# Fitting a minibinder to a fungal HIT domain protein

The site on this fungal HIT domain-containing protein posed a mixed chemical problem. Hydrophobic side chains and prolines lay alongside exposed backbone groups, an arginine and an aspartate, mostly on loops. A binder had to cover the oily patches while compensating any polar group it deprived of water.

Target sequence: MAASCIFCKIIKGAIPSHKLYETELTYSFLDISPLSTGHLVIPKAHAQYLHEVPDESLADLLPVAKKIASAIGAKNYNVLQNNGRLAHQAVDHAHFHIIPKPNDAEGLGVGWPMQIRSEDELKAAKDAIIAKINH

Starting minibinder, 94 residues: ESFDELAKKFVKEMVEKAENPEILKKKKEFFEKIPEGELTLLDSDVRKEPGFYVVIVIFYNKKLIFIIPFVFLVKSEEAAKLAKERIEELKKLQ

Co-folded model of the target and the binder:
């Protein structure tokens, strides 16, 4: 845990939260502001980015997210992890939002323009990624 | 000028100076309606990035127990300097 991290302080009880669920590796709490539509599921391990979270902590996150989503009872919802400042990560502790989408007016708006690429561009992108995954 | 009054003024100023202010408008309006005496400042940072500044302020509603994070992306060094000044003023008032 990092001493200055507000989510670490929430996990250890130094800052109050509306706790929903807790495992040895995962902490979940309520985000109830009118413009925040997410319930948070976070690793207890302090890491700023998804790719820095220990694998065993990552393995525990989605089962907890499933439990919370089921308890909320939302038929439609998003699971969102903002990774980095440009992606609007405000707290430097990896966290997952569960955001109900009860109708078109509420929840997360999701839309991106399709990007049309040539077969050569797609192959090059694939090969570059595979090369880095393998070494 | 109370902490809450300054906090609301600050958020309004930053939304006006931020890139894509339209995505922040509803959050600002919610923030402005929070009753006097419920807000504290939990954390803040102003970071320089290539081509812009990131202003991070994390407020907390201590009565209803939730965080209210803001991320403002601004291009102006003047806006970033204003943000630093407002953050220091807020710290002194709480």
């Amino acid at each position: 845990m990092a001493a200055s991290c507000i989510f670490c302080k929430i996990i250890k009880g130094a800052i109050p939260s509306h706790k929903l669920y807790e495992t040895e590796l995962t902490y979940s709490f309520l985000d109830i502001s009118p413009l925040s539509t997410g319930h948070l599921v976070i690793p207890k391990a302090h890491a700023q980015y998804l790719h820095e979270v220990p694998d065993e902590s990552l393995a525990d996150l989605l089962p907890v997210a499933k439990k919370i989503a089921s308890a909320i009872g939302a038929k439609n919802y998003n699971v969102l992890q903002n990774n980095g400042r440009l992606a609007h990560q405000a707290v430097d502790h990896a966290h997952f939002h569960i955001i109900p989408k009860p109708n078109d007016a509420e929840g997360l708006g999701v839309g991106w323009p399709m990007q049309i690429r040539s077969e050569d561009e797609l192959k090059a992108a694939k090969d570059a990624i595979i090369a880095k995954i393998n070494h | 000028e109370s902490f809450d009054e300054l906090a609301k003024k600050f958020v309004k100023e930053m939304v006006e100076k931020a890139e894509n202010p339209e995505i922040l408008k509803k959050k600002k309006e919610f923030f402005e309606k929070i009753p006097e005496g419920e807000l504290t400042l939990l954390d803040s940072d102003v970071r320089k990035e290539p081509g812009f500044y990131v202003v991070i302020v994390i407020f907390y509603n201590k009565k209803l127990i939730f965080i209210i994070p803001f991320v403002f992306l601004v291009k102006s060094e003047e806006a970033a300097k204003l943000a630093k000044e407002r953050i220091e003023e807020l710290k002194k008032l709480q």

All structures and binding outcomes below were predicted by computation, and none was measured. Each step mutated the running best, initially the starting design. Residues belong to the binder unless labelled as the target's.

## 1. L42→Y

With L42→Y, predicted affinity decreased. Leucine on the first strand had rested against target I6 and I15, whereas the tyrosine variant could not be placed reliably. A larger ring with a polar tip probably suited this aliphatic patch poorly.

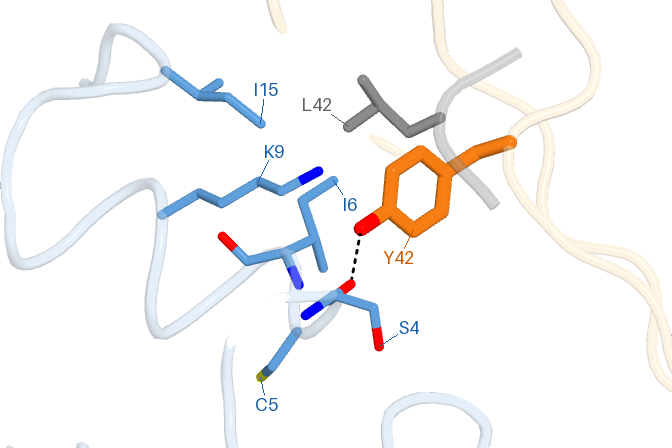
L42→Y near target I6, K9 and I15, with the old side chain gray, the new one orange and target residues blue. Dashes in these pictures mark polar contacts in a single prediction; some don't hold up in repeat predictions, and the text doesn't count them.

## 2. K27→L + I65→K

K27→L + I65→K left predicted affinity about level and was not kept. On the second helix, L27 touched target L35 as lysine had. On the third strand, K65 retained target P16 and H18 but lost target S17, while D43 gained contact with target I6. Lysine's hydrocarbon stem may have partly replaced isoleucine.

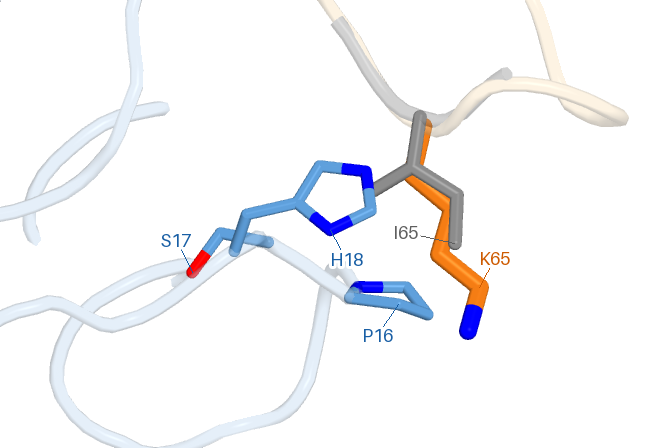
I65→K beside target P16, S17 and H18.

## 3. K27→R + R47→M

The pair K27→R + R47→M was computed to be unfavorable. K27 had touched target L35, and R47 on the first strand had formed a salt bridge with target D92, despite the like charge of target R85 nearby. The variant had no dependable pose. Losing the bridge was a plausible cost, but neither mutation was tested alone.

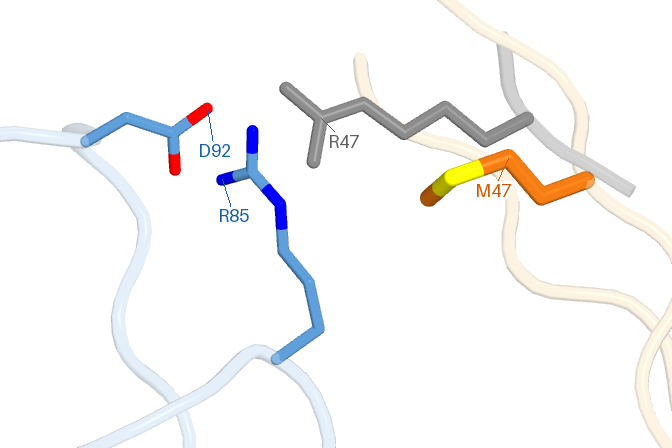
R47→M with target R85 and D92.

## 4. V71→F

The modelled interface deteriorated with V71→F. Valine on the third strand had contacted target A90; with phenylalanine, the binder's placement became uncertain. The rigid ring may have been too bulky for this loop.

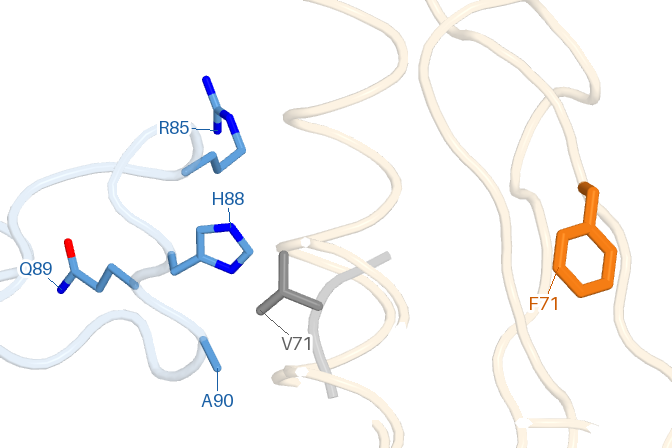
V71→F laid onto the earlier design's pose, near target R85, H88, Q89 and A90.

## 5. V71→L

V71→L increased predicted affinity and became the running best. Leucine kept the contact with target A90 and also reached target R85 and H88. Together with step 4, this suggested room for a longer side chain, provided it was slimmer and more adaptable than an aromatic ring.

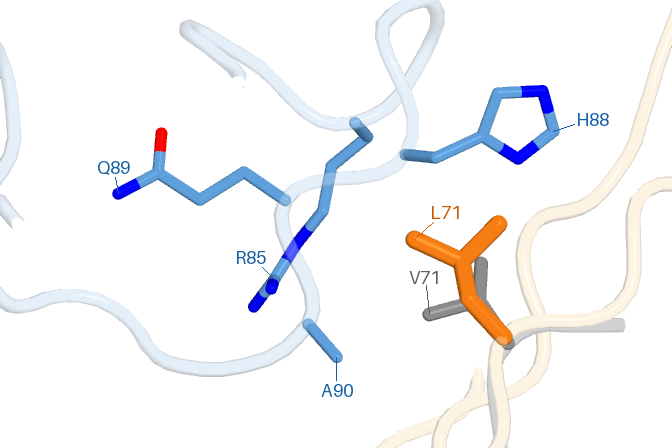
V71→L near target R85, H88, Q89 and A90.

## 6. Y60→V

After Y60→V, predicted affinity decreased sharply. This second-strand tyrosine had lain against target I15 and hydrogen-bonded to the backbone of target P16. The valine variant yielded no trustworthy pose, probably because it lacked both the reach and the hydroxyl.

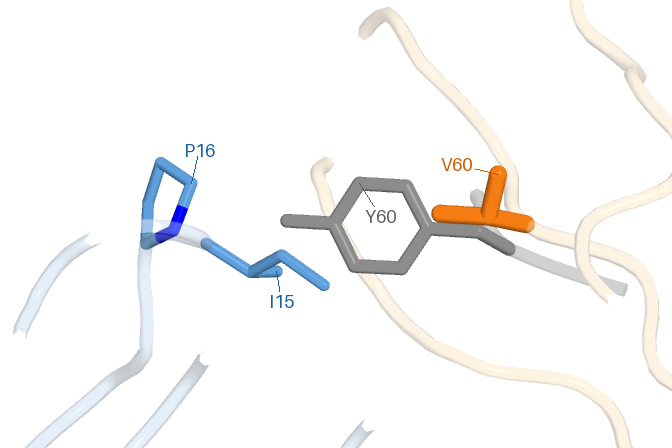
Y60→V beside target I15 and P16.

## 7. N61→V

N61→V was computed to be unfavorable. Neither side chain at this second-strand position touched the target consistently. Elsewhere, K26 exchanged a hydrogen bond to the backbone of target A105 for contact with target L35, and L71 lost target R85. No direct contact explained the result.

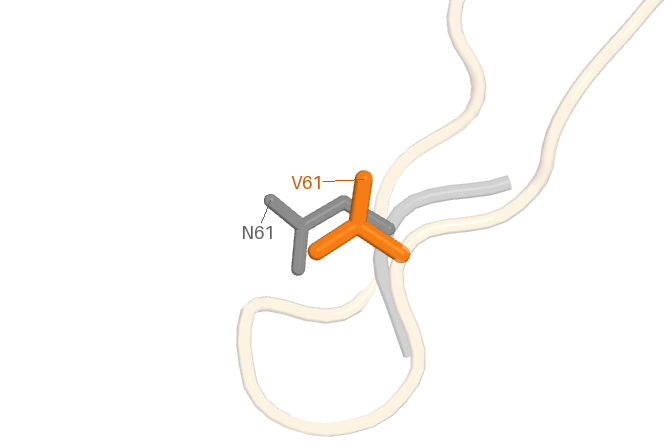
N61→V, with no target residue close enough to be drawn.

## 8. F30→V + Y60→L

With F30→V + Y60→L, the modelled interface deteriorated. On the second helix, V30 kept phenylalanine's contact with target P34 and added target L35, but L60 maintained neither of tyrosine's interactions. K26 also lost its hydrogen bond, and F66 lost target I32. Step 6 made position 60 the likelier cause, although the effects were not separated.

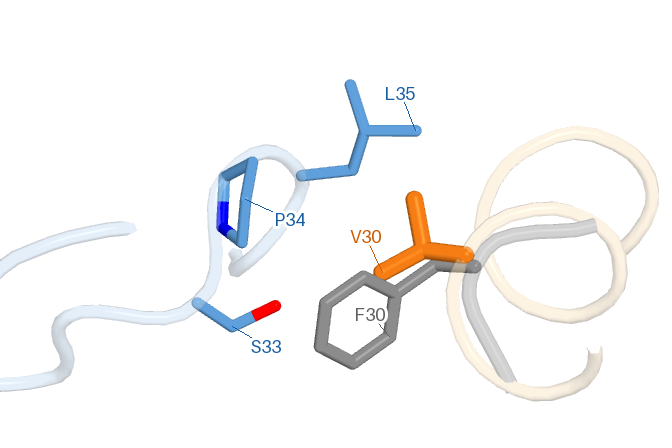
F30→V next to target S33, P34 and L35.

## 9. K26→R + I67→L

K26→R + I67→L was computed to be roughly neutral and was set aside. On the third strand, L67 retained target F7 and added target I6. On the second helix, R26 lost lysine's hydrogen bond and only grazed target L35 and A105. D43 reached target I6, and D45 formed a salt bridge with target R85, which L71 no longer touched. Gains and losses may have cancelled.

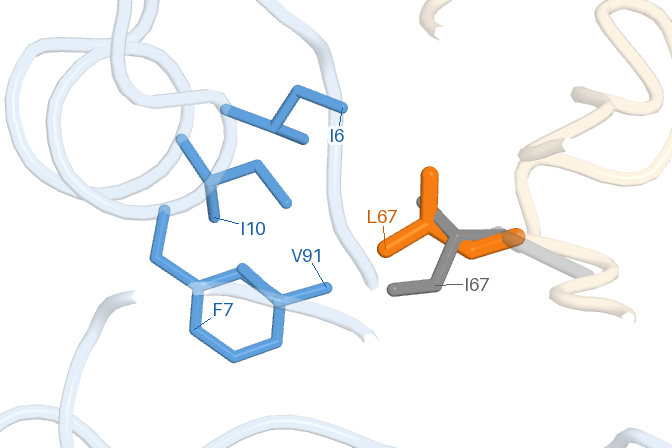
I67→L among target I6, F7, I10 and V91.

## 10. D45→E + F66→G

With D45→E + F66→G, the modelled interface improved, and both mutations were carried forward. On the first strand, D45 had lacked a steady partner; the longer E45 formed a salt bridge with target R85, though near the like charge of target D92.

On the third strand, glycine gave up most of phenylalanine's contact with target I32, yet L64 and I68 now met that residue, and I67 reached target I6. Removing the ring may have let the strand settle closer, but the credit could not be divided between the mutations.

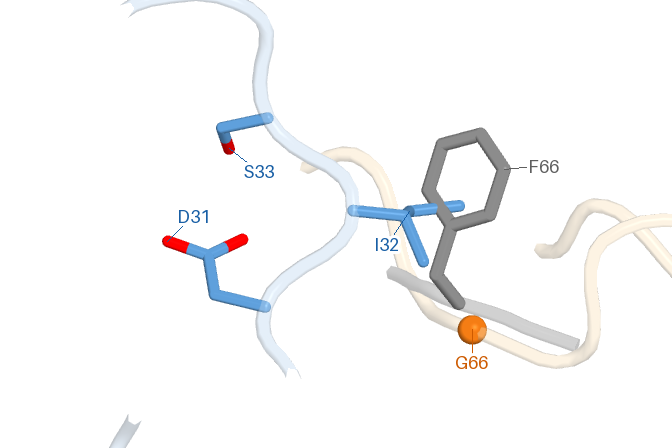
F66→G beside target D31, I32 and S33.

## 11. G66→Y

G66→Y was computed to be strongly unfavorable. Tyrosine pressed against target I32, which glycine had only brushed, but the contacts just gained by L64, I67 and I68 disappeared. This supported the inference that a ring here held its neighbors away from the target.

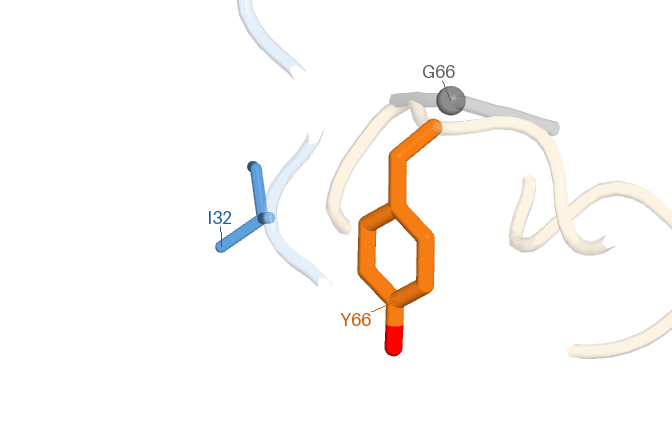
G66→Y with target I32.

## 12. I65→K

On its own, I65→K left predicted affinity essentially unchanged, so isoleucine stayed. As in step 2, lysine lost target S17 while retaining target P16 and H18. The lost contact apparently mattered little.

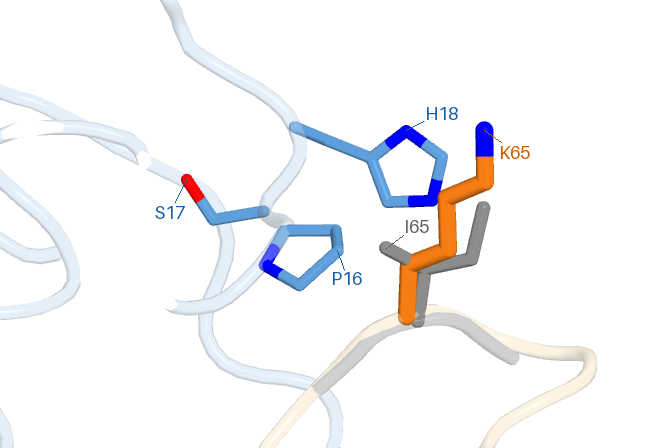
I65→K alongside target P16, S17 and H18.

## 13. V54→S

Predicted affinity increased with V54→S, giving a new running best. Valine on the second strand had simply leaned on target R85; serine kept that contact and added a hydrogen bond. The variant also gained the salt bridge between R47 and target D92, and contact between I56 and target A90. A small hydroxyl-bearing side chain plausibly suited arginine's charged end better than methyl groups did.

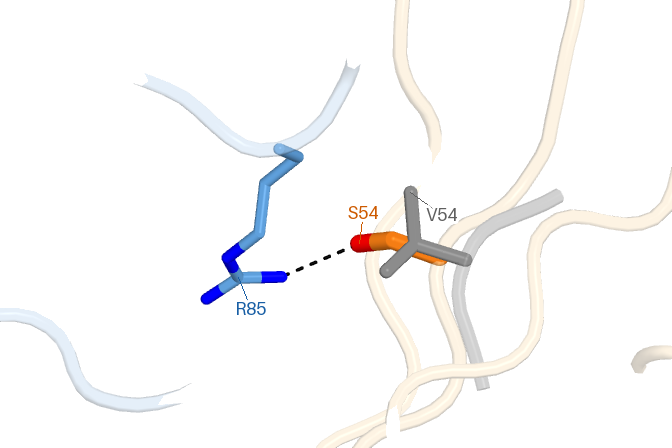
V54→S next to target R85.

## 14. E45→D + N61→V

E45→D + N61→V made little difference to predicted affinity and was not retained. Aspartate preserved the bridge to target R85 without the close approach to target D92. V61 rested on target I32, which asparagine had only skimmed, while Y60 gained packing against target P16 and P69 against target A90. N61→V had been computed to be unfavorable in step 7, so either its effect depended on context or E45→D offset it.

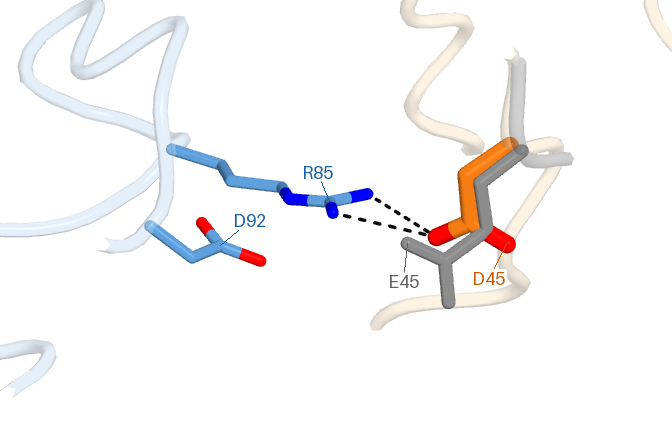
E45→D near target R85 and D92.

## 15. K27→I

K27→I decreased predicted affinity. The side chain's contact shifted from target L35 to target P34, and I67 lost target I6. Leucine had kept target L35 in the neutral pair of step 2, so isoleucine's branching near the helix backbone seemed a likelier cause than the loss of charge.

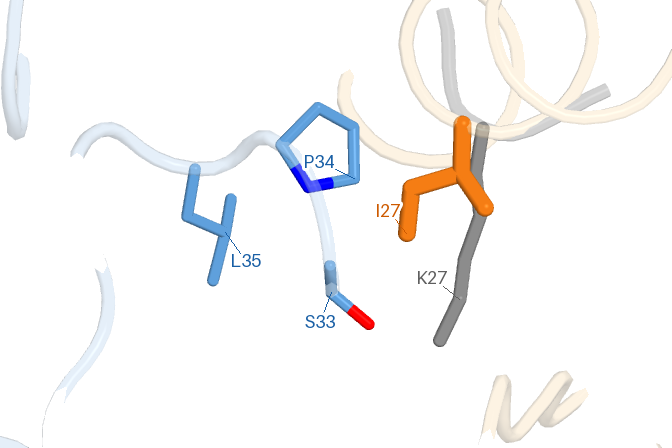
K27→I beside target S33, P34 and L35.

## 16. I65→V

I65→V was computed to be about neutral, leaving the running best in place. Valine touched target P16, S17 and H18 just as isoleucine had, suggesting that the extra carbon contributed little.

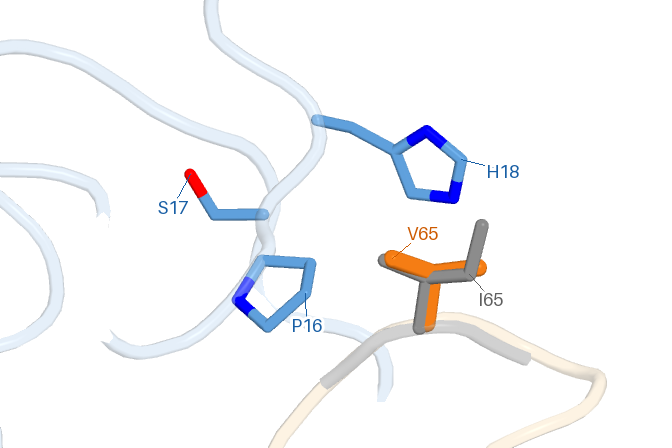
I65→V with target P16, S17 and H18.

## The final design and the target's preferences

The best design overall came from step 13 and carried D45→E + V54→S + F66→G + V71→L. Its predicted affinity was far higher than that of the start, and its interface was modelled with confidence.

Final sequence: ESFDELAKKFVKEMVEKAENPEILKKKKEFFEKIPEGELTLLDSEVRKEPGFYSVIVIFYNKKLIGIIPFLFLVKSEEAAKLAKERIEELKKLQ

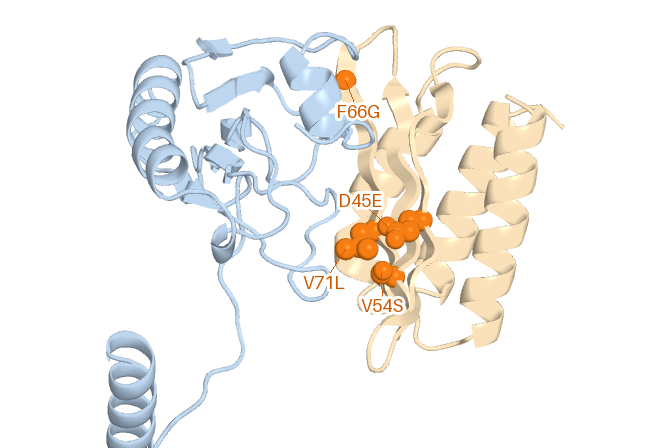
The whole final complex, with the target pale blue, the binder pale orange and side chains that differ from the start as orange spheres.

The predictions favored a broad hydrophobic face built mainly on the binder's strands. L42 and I67 together covered target I6, F7 and I15; L64 and I68 met target I32; and F52, I56, L71 and L73 lined the target loop from R85 to A90. From the helix, K27 and F30 reached target L35 and P34.

They also favored well-placed polar groups: the Y60 hydroxyl toward the backbone of target P16, the L64 backbone toward target H18, serine at 54 and an acid at 45 toward target R85, and R47 toward target D92.

In the models, position 65 accepted isoleucine, valine or lysine, while the best variants had glycine at 66 and leucine at 71. The predictions argued against aromatic rings at 42, 66 and 71, isoleucine at 27, and aliphatic replacements for Y60.